# A nanobody against a Hyphomicrobiales aldolase

The target was an aldolase from Hyphomicrobiales: MSTFDKREDTFEKTFVHEEELQFRAEARRNKLLGLWAAEKLGKSPEQARIYANDLVAAETAANASQIVLERVIKDFQAAGVDQSEHQVRRMMDELLATATAEIKAGK

The starting nanobody, numbered sequentially along its chain, was: EVQLVESGGGLVQTGDSLRLSCAASGSTSGILIMAWFRQAPGKQRELVARVAIGGSTKYADFAKVRFTISRDTAKQTVYLQMSSLRPEDTAVYYCAVINDDILYWGQGTQVTVSS

Co-folded model of the target and the binder:
Amino acid sequence: MSTFDKREDTFEKTFVHEEELQFRAEARRNKLLGLWAAEKLGKSPEQARIYANDLVAAETAANASQIVLERVIKDFQAAGVDQSEHQVRRMMDELLATATAEIKAGK
Amino acid sequence: EVQLVESGGGLVQTGDSLRLSCAASGSTSGILIMAWFRQAPGKQRELVARVAIGGSTKYADFAKVRFTISRDTAKQTVYLQMSSLRPEDTAVYYCAVINDDILYWGQGTQVTVSS
């Protein structure tokens, strides 16, 4: 349990255990990535949610981000989507930061 | 909404084996990852192992040799087979699931390993 020595008006720290944070953030990052990729692939909202869930479930023990990256790149190449591997990697990094911030804010 | 119920904890001796079960009920069609965490007295909750719906697994270093996670998809149940138990494995063991991107927890089951 985190100890709070002082509390200011708007100051409230939400402490999340490191491993719980990592577990949640990676899952959310993959969901957000899947929704972004599905939009580029022209999927309907329902199809986008299915695609995103498949990415969340694709996680492996050692190379989870690499497996997810390779799947998105394969799908983009097959569909002729103009997104490079570098662009997808950058999006993954950005979305991990977004997911982490959301979780720390209680979202 | 998902409800998780752990079972199988108890008091055992060093060297014993124990199998934990966690049954998921409710709206379980969206479960993508199932996991076990544990929390020893005075310590932070830590990942023990996880299994994705596709069958891939990941273990914490302390669990790789002695523990095995598995699932029964028909019953929406995840298991943790623990062998060669040691006093340092004493903890409350929690079931966790990712349903879409939402994390759900069980209430935990106590495992106590005596010398």
């Amino acid at each position: 349990m985190s100890t709070f020595d002082k509390r200011e008006d708007t100051f409230e720290k939400t402490f999340v255990h490191e491993e719980e944070l990592q577990f949640r953030a990676e899952a959310r990052r993959n969901k957000l990535l899947g929704l972004w990729a599905a939009e580029k692939l022209g999927k309907s909202p329902e199809q986008a949610r299915i695609y995103a869930n498949d990415l969340v479930a694709a996680e492996t023990a050692a190379n989870a981000s690499q497996i997810v990256l390779e799947r998105v790149i394969k799908d983009f190449q097959a569909a002729g989507v103009d997104q490079s591997e570098h662009q997808v990697r950058r999006m993954m990094d950005e979305l991990l930061a977004t997911a982490t911030a959301e979780i720390k804010a209680g979202k | 909404e998902v409800q998780l119920v752990e079972s199988g904890g108890g008091l055992v001796q060093t060297g014993d084996s124990l199998r934990l079960s966690c049954a998921a009920s409710g709206s379980t069609s969206g479960i993508l990852i199932m996991a076990w965490f544990r929390q020893a007295p005075g310590k932070q909750r830590e990942l023990v192992a996880r299994v994705a719906i596709g069958g891939s697994t990941k273990y914490a270093d302390f669990a790789k040799v002695r523990f095995t996670i598995s699932r029964d998809t028909a019953k929406q149940t995840v298991y943790l087979q623990m062998s060669s138990l040691r006093p340092e494995d004493t903890a409350v063991y929690y079931c966790a699931v990712i349903n879409d991107d939402i994390l759900y927890w069980g209430q935990g089951t106590q495992v106590t390993v005596s010398s």

All the structures and binding effects here were predicted by computation, and none was measured.

## CDR3 and the helix around target Phe23

Phenylalanine in place of the binder's Leu103 enhanced predicted affinity. Both side chains lay against target Glu20, Phe23 and Arg24, but the broader ring probably covered that surface better. Binder Phe37 also reached target Glu20, while binder Ile98 left target Ala27. This variant became the parent sequence.

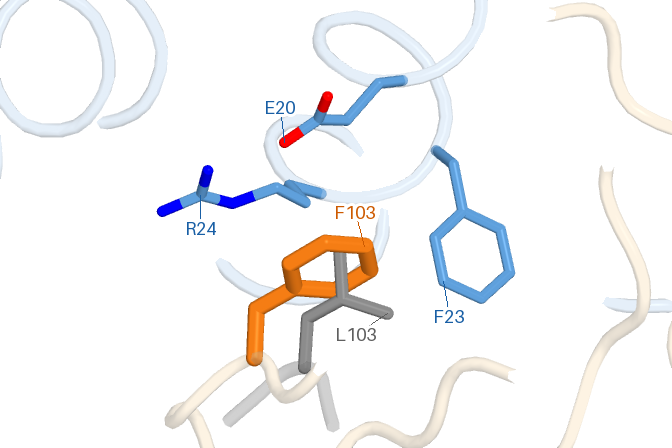
Phenylalanine in place of Leu103 is shown beside target Glu20, Phe23 and Arg24, with the old side chain gray, the new one orange and target residues blue. Only one of the repeated predictions is pictured each time, with dashes for its possible hydrogen bonds; the text goes by what most predictions agree on, which may be fewer bonds.

Swapping in methionine for Ala35 and aspartate for Phe103 left a far weaker predicted binder, with no reliable docking. Both original residues had touched target Phe23, so crowding by methionine or a poorly placed charge could have been responsible.

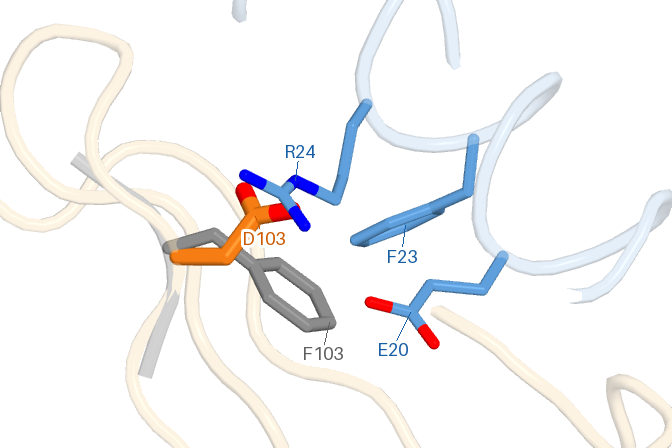
Aspartate in place of Phe103, overlaid on the parent's pose, faces target Glu20, Phe23 and Arg24.

Here serine in place of Ala52, with alanines in place of Thr57 and Phe103, kept predicted binding steady. Binder positions 52 and 57 lost touch with target Thr60, and Ala103 retained only target Arg24. New contacts, including a salt bridge from binder Arg45 to target Glu20, may have compensated. The parent stayed.

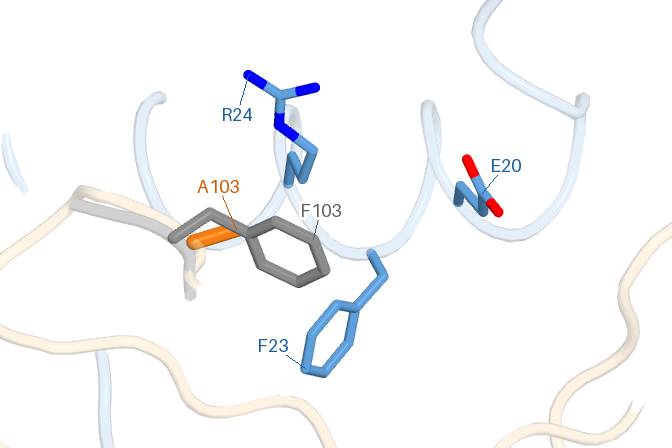
Alanine in place of Phe103 is shown with target Glu20, Phe23 and Arg24.

## The CDR loops across the target's helices

Tyrosine in place of Leu32 sharply reduced predicted affinity. This CDR1 leucine had rested on target Asn53 and Val56, and the variant could not be placed with confidence. Perhaps the larger, rigid ring did not fit.

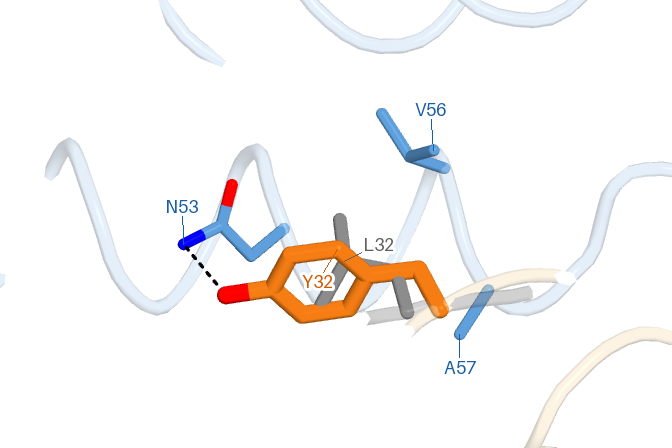
Tyrosine in place of Leu32 is shown with target Asn53, Val56 and Ala57.

Putting methionine in place of Ile98, tyrosine in place of Asp100 and proline in place of Phe103 made a much weaker predicted binder. The old CDR3 residues had supplied packing around target Phe23 and a salt bridge to target Lys31. No dependable complex emerged, and no single mutation could be blamed.

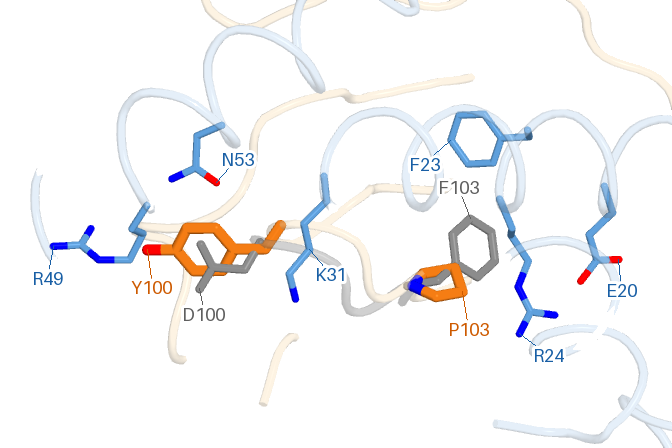
Proline in place of Phe103 and tyrosine in place of Asp100 appear with target Glu20, Phe23, Arg24, Lys31, Arg49 and Asn53.

Here valine in place of Ala52 lowered predicted binding. Alanine had touched target Ala57 and Thr60, whereas valine kept only Ala57. A branched side chain may have held CDR2 away from the helix.

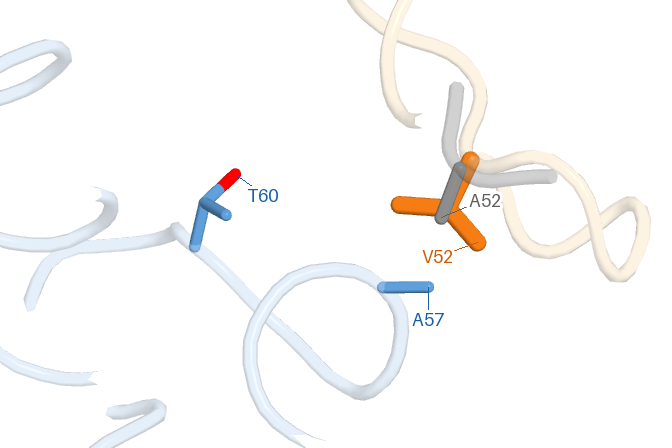
Valine in place of Ala52 is shown with target Ala57 and Thr60.

Prolines in place of Ile33 and Ser56 greatly reduced predicted affinity. The isoleucine had contacted target Phe23 and Val56, and the serine had hydrogen-bonded to target Thr60. The binding mode became uncertain, and either proline might have disturbed its loop.

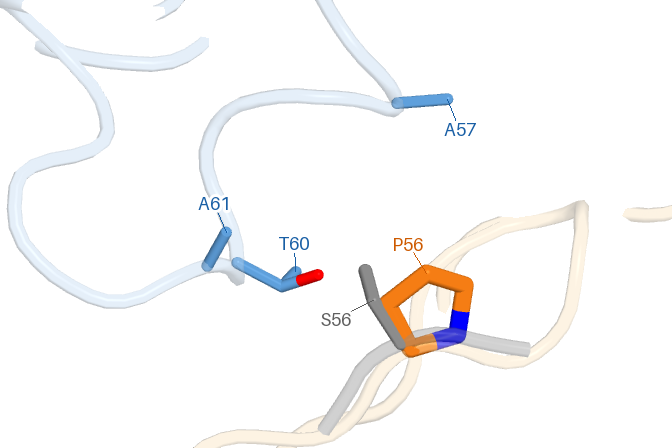
Proline in place of Ser56, overlaid on the parent's pose, appears with target Ala57, Thr60 and Ala61.

Swapping in threonine for Asp100 left an about equally good predicted binder, and the parent was retained. The salt bridge to target Lys31 passed to binder Asp101, and binder Arg50 paired with target Glu26, which probably covered the loss.

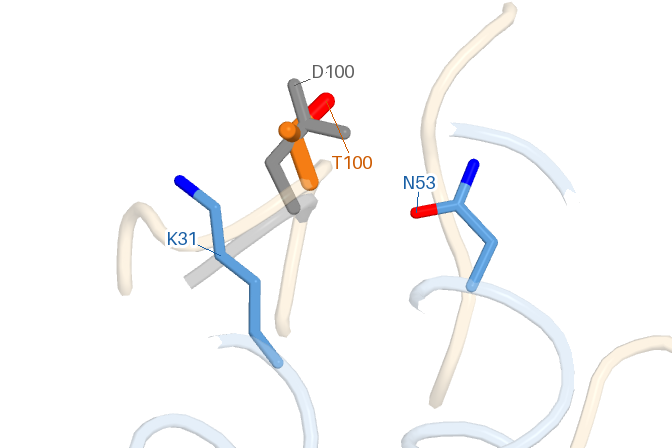
Threonine in place of Asp100 is shown with target Lys31 and Asn53.

Here threonine in place of Ser56 and methionine in place of Phe103 lowered predicted binding. Threonine lost serine's hydrogen bonding to target Thr60 and only grazed target Glu59. Methionine kept target Phe23 and Arg24 but missed Glu20. Either loss could have mattered.

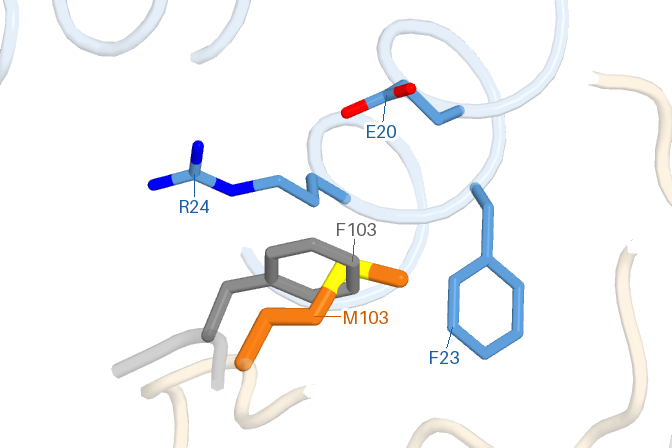
Methionine in place of Phe103 is shown with target Glu20, Phe23 and Arg24.

Threonine in place of Ile33 steeply reduced predicted affinity, leaving no trustworthy model of the complex. Isoleucine had spanned target Phe23 and Val56, a hydrophobic patch that a shorter, polar side chain probably filled poorly.

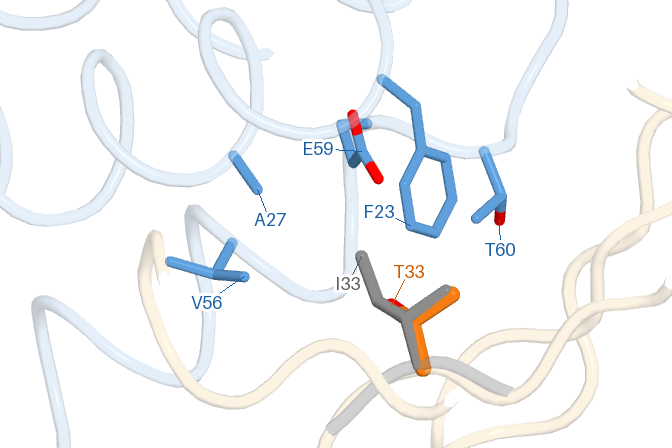
Threonine in place of Ile33, overlaid on the parent's pose, appears with target Phe23, Ala27, Val56, Glu59 and Thr60.

## CDR2 near target Ala57, and CDR3 near target Phe23

Swapping in asparagine for Gly54 made a stronger predicted binder. Glycine had made no lasting contact, while asparagine lay against target Ala57 and hydrogen-bonded to its backbone, plausibly extending the interface. This variant became the parent sequence.

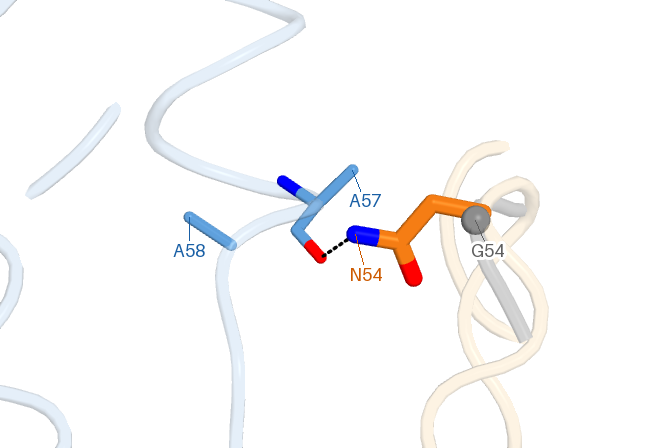
Asparagine in place of Gly54 is shown with target Ala57 and Ala58.

Here serine in place of Ile98 lowered predicted binding drastically, and the docking became unreliable. Isoleucine had leaned on target Phe23, and a small hydroxyl side chain presumably could not replace that nonpolar surface.

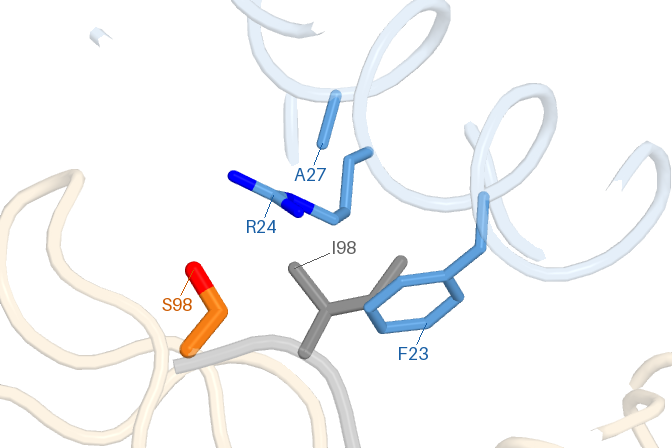
Serine in place of Ile98 is shown with target Phe23, Arg24 and Ala27.

Proline in place of Ser56, on its own, was neutral for predicted affinity and was not kept. Serine's hydrogen bond to the backbone of target Glu59 gave way to a glancing contact with target Thr60, and binder Asn54 lost its hydrogen bond too. That tolerance pointed to position 33 as the likelier problem in the double-proline variant.

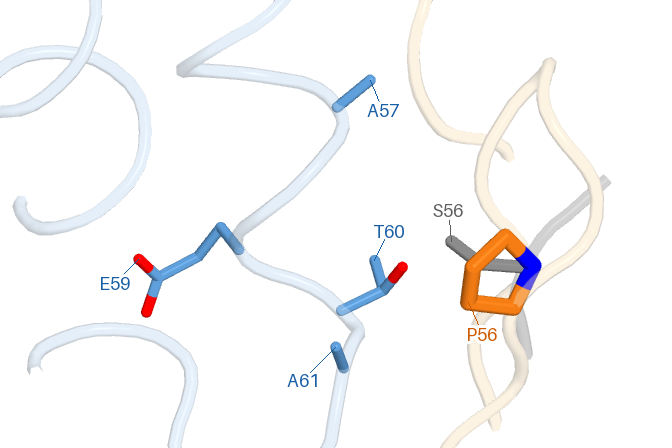
Proline in place of Ser56 is shown with target Ala57, Glu59, Thr60 and Ala61.

Swapping leucine back in for Phe103 left a weaker predicted binder. Leucine held target Phe23 and Arg24 but no longer reached Glu20, and binder Arg45 slipped off target His17. This again favored the ring over leucine.

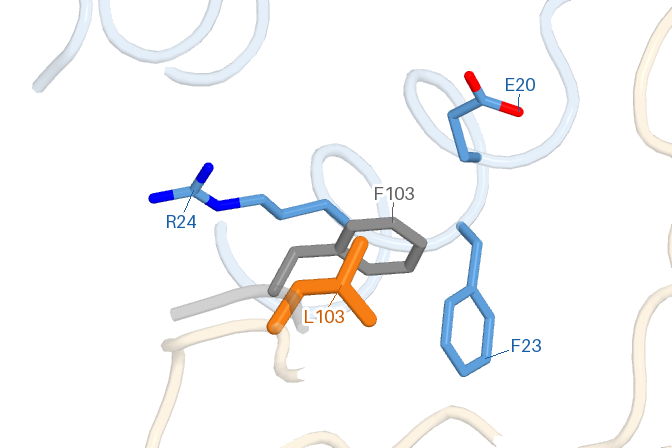
Leucine in place of Phe103 is shown with target Glu20, Phe23 and Arg24.

Here tyrosine in place of Lys58, together with leucine in place of Phe103, lowered predicted binding severely. Tyrosine touched target Ala61 as lysine had, and leucine again missed target Glu20. The drop exceeded that for leucine alone, implicating tyrosine, although the contacts did not explain why.

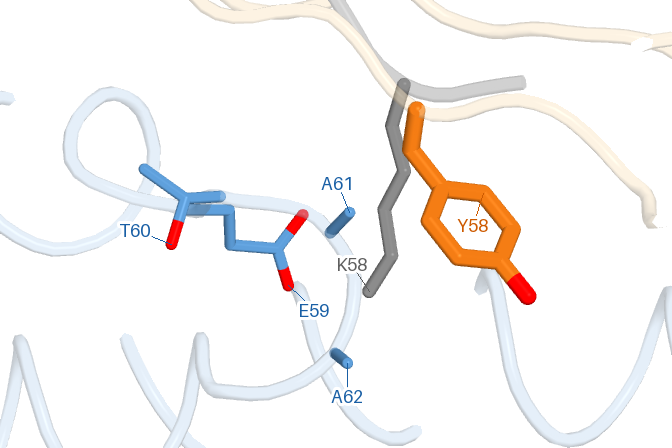
Tyrosine in place of Lys58 is shown with target Glu59, Thr60, Ala61 and Ala62.

Arginine in place of Lys58 was neutral for predicted affinity, so the parent stood. It preserved the positive charge but merely brushed target Thr60 and Ala61, where lysine had rested on Ala61.

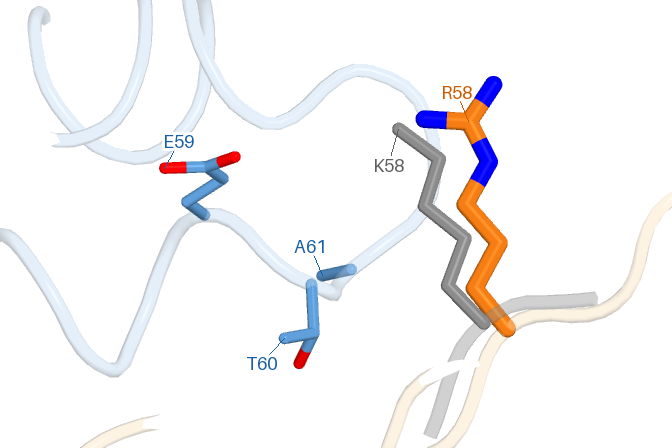
Arginine in place of Lys58 is shown with target Glu59, Thr60 and Ala61.

Swapping in glutamate for Phe103 left a far weaker predicted binder with no settled placement. A carboxylate where the ring had met target Glu20, Phe23 and Arg24 probably paid for both burial and repulsion from Glu20. The earlier aspartate may have suffered likewise.

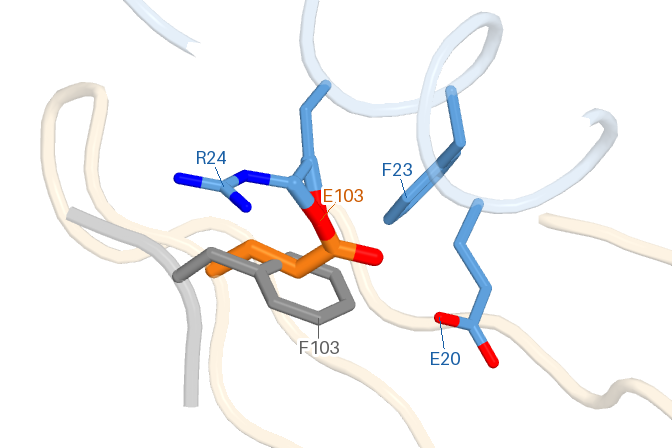
Glutamate in place of Phe103 is shown with target Glu20, Phe23 and Arg24.

## CDR2 and target Glu59 to Ala61

Here serine in place of Arg50, arginine in place of Lys58 and aspartate in place of Tyr104 raised predicted binding. Serine stayed on target Phe23 but gave up the salt bridge to target Glu59. Arg58 settled on target Thr60, and position 104 made no persistent contact before or after. Binder Ile33 gained target Glu59 and Thr60, suggesting that the shorter serine allowed a closer approach, though the credit could not be divided. All three mutations entered the parent sequence.

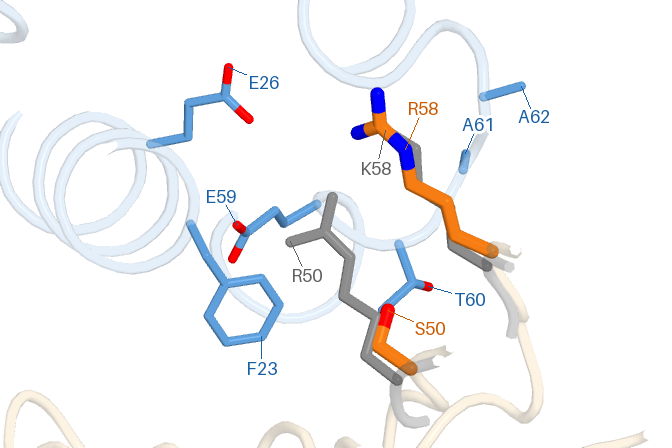
Arginine in place of Lys58 and serine in place of Arg50 appear with target Phe23, Glu26, Glu59, Thr60, Ala61 and Ala62.

Glycine in place of Ala52 and proline in place of Ser56 enhanced predicted affinity. Glycine traded side-chain packing for a backbone hydrogen bond to target Thr60. Proline lost serine's side-chain bond to Thr60, kept the backbone one and rested on target Ala61. Binder Arg58 gained a salt bridge to target Glu59 and a backbone bond to Thr60. The loop seemed to nestle closer, and both mutations were kept.

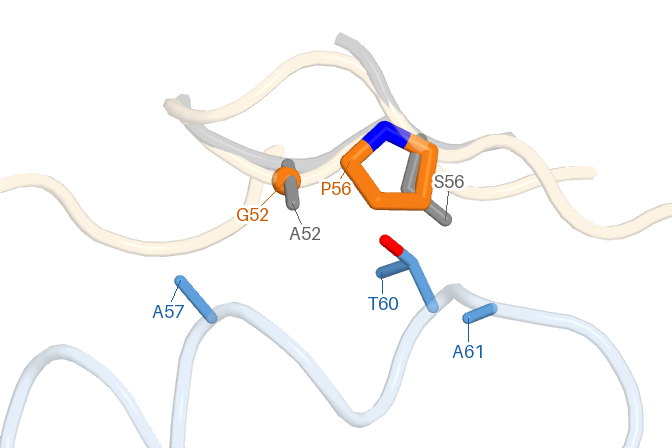
Proline in place of Ser56 and glycine in place of Ala52 appear with target Ala57, Thr60 and Ala61.

## What the target wants

That last variant was the best overall, with a confidently modelled interface and far better predicted binding than the start: EVQLVESGGGLVQTGDSLRLSCAASGSTSGILIMAWFRQAPGKQRELVASVGINGPTRYADFAKVRFTISRDTAKQTVYLQMSSLRPEDTAVYYCAVINDDIFDWGQGTQVTVSS

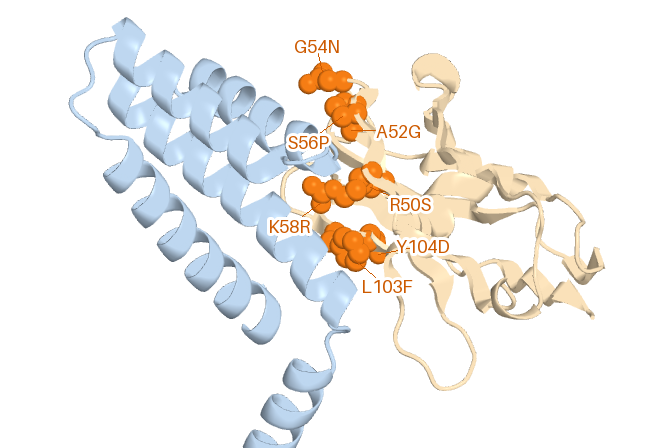
The final complex shows the target in pale blue and the binder in pale orange, with side chains that differ from the start as orange spheres.

The predictions favored a hydrophobic surround for target Phe23, supplied by binder Ile33, Ala35, Phe37, Leu47, Ile98 and Phe103, with Leu32 nearby on target Val56. Phenylalanine was the preferred residue at 103, although alanine was tolerated alongside other mutations.

Around target Glu59 to Ala61, they favored a compact CDR2 offering backbone hydrogen bonds. Ser50, Gly52 and Pro56 worked in combination with Arg58, which ultimately paired with target Glu26 and Glu59. Asn54 helped when introduced, though its contacts did not persist. At the edges, binder framework residues 44, 45 and 47 hydrogen-bonded to target His17 through Glu19, and an aspartate at either 100 or 101 could serve target Lys31.

The predictions argued against small polar residues at binder positions 33 and 98, an acidic residue at 103, valine at 52, and tyrosine at 32 or, probably, 58.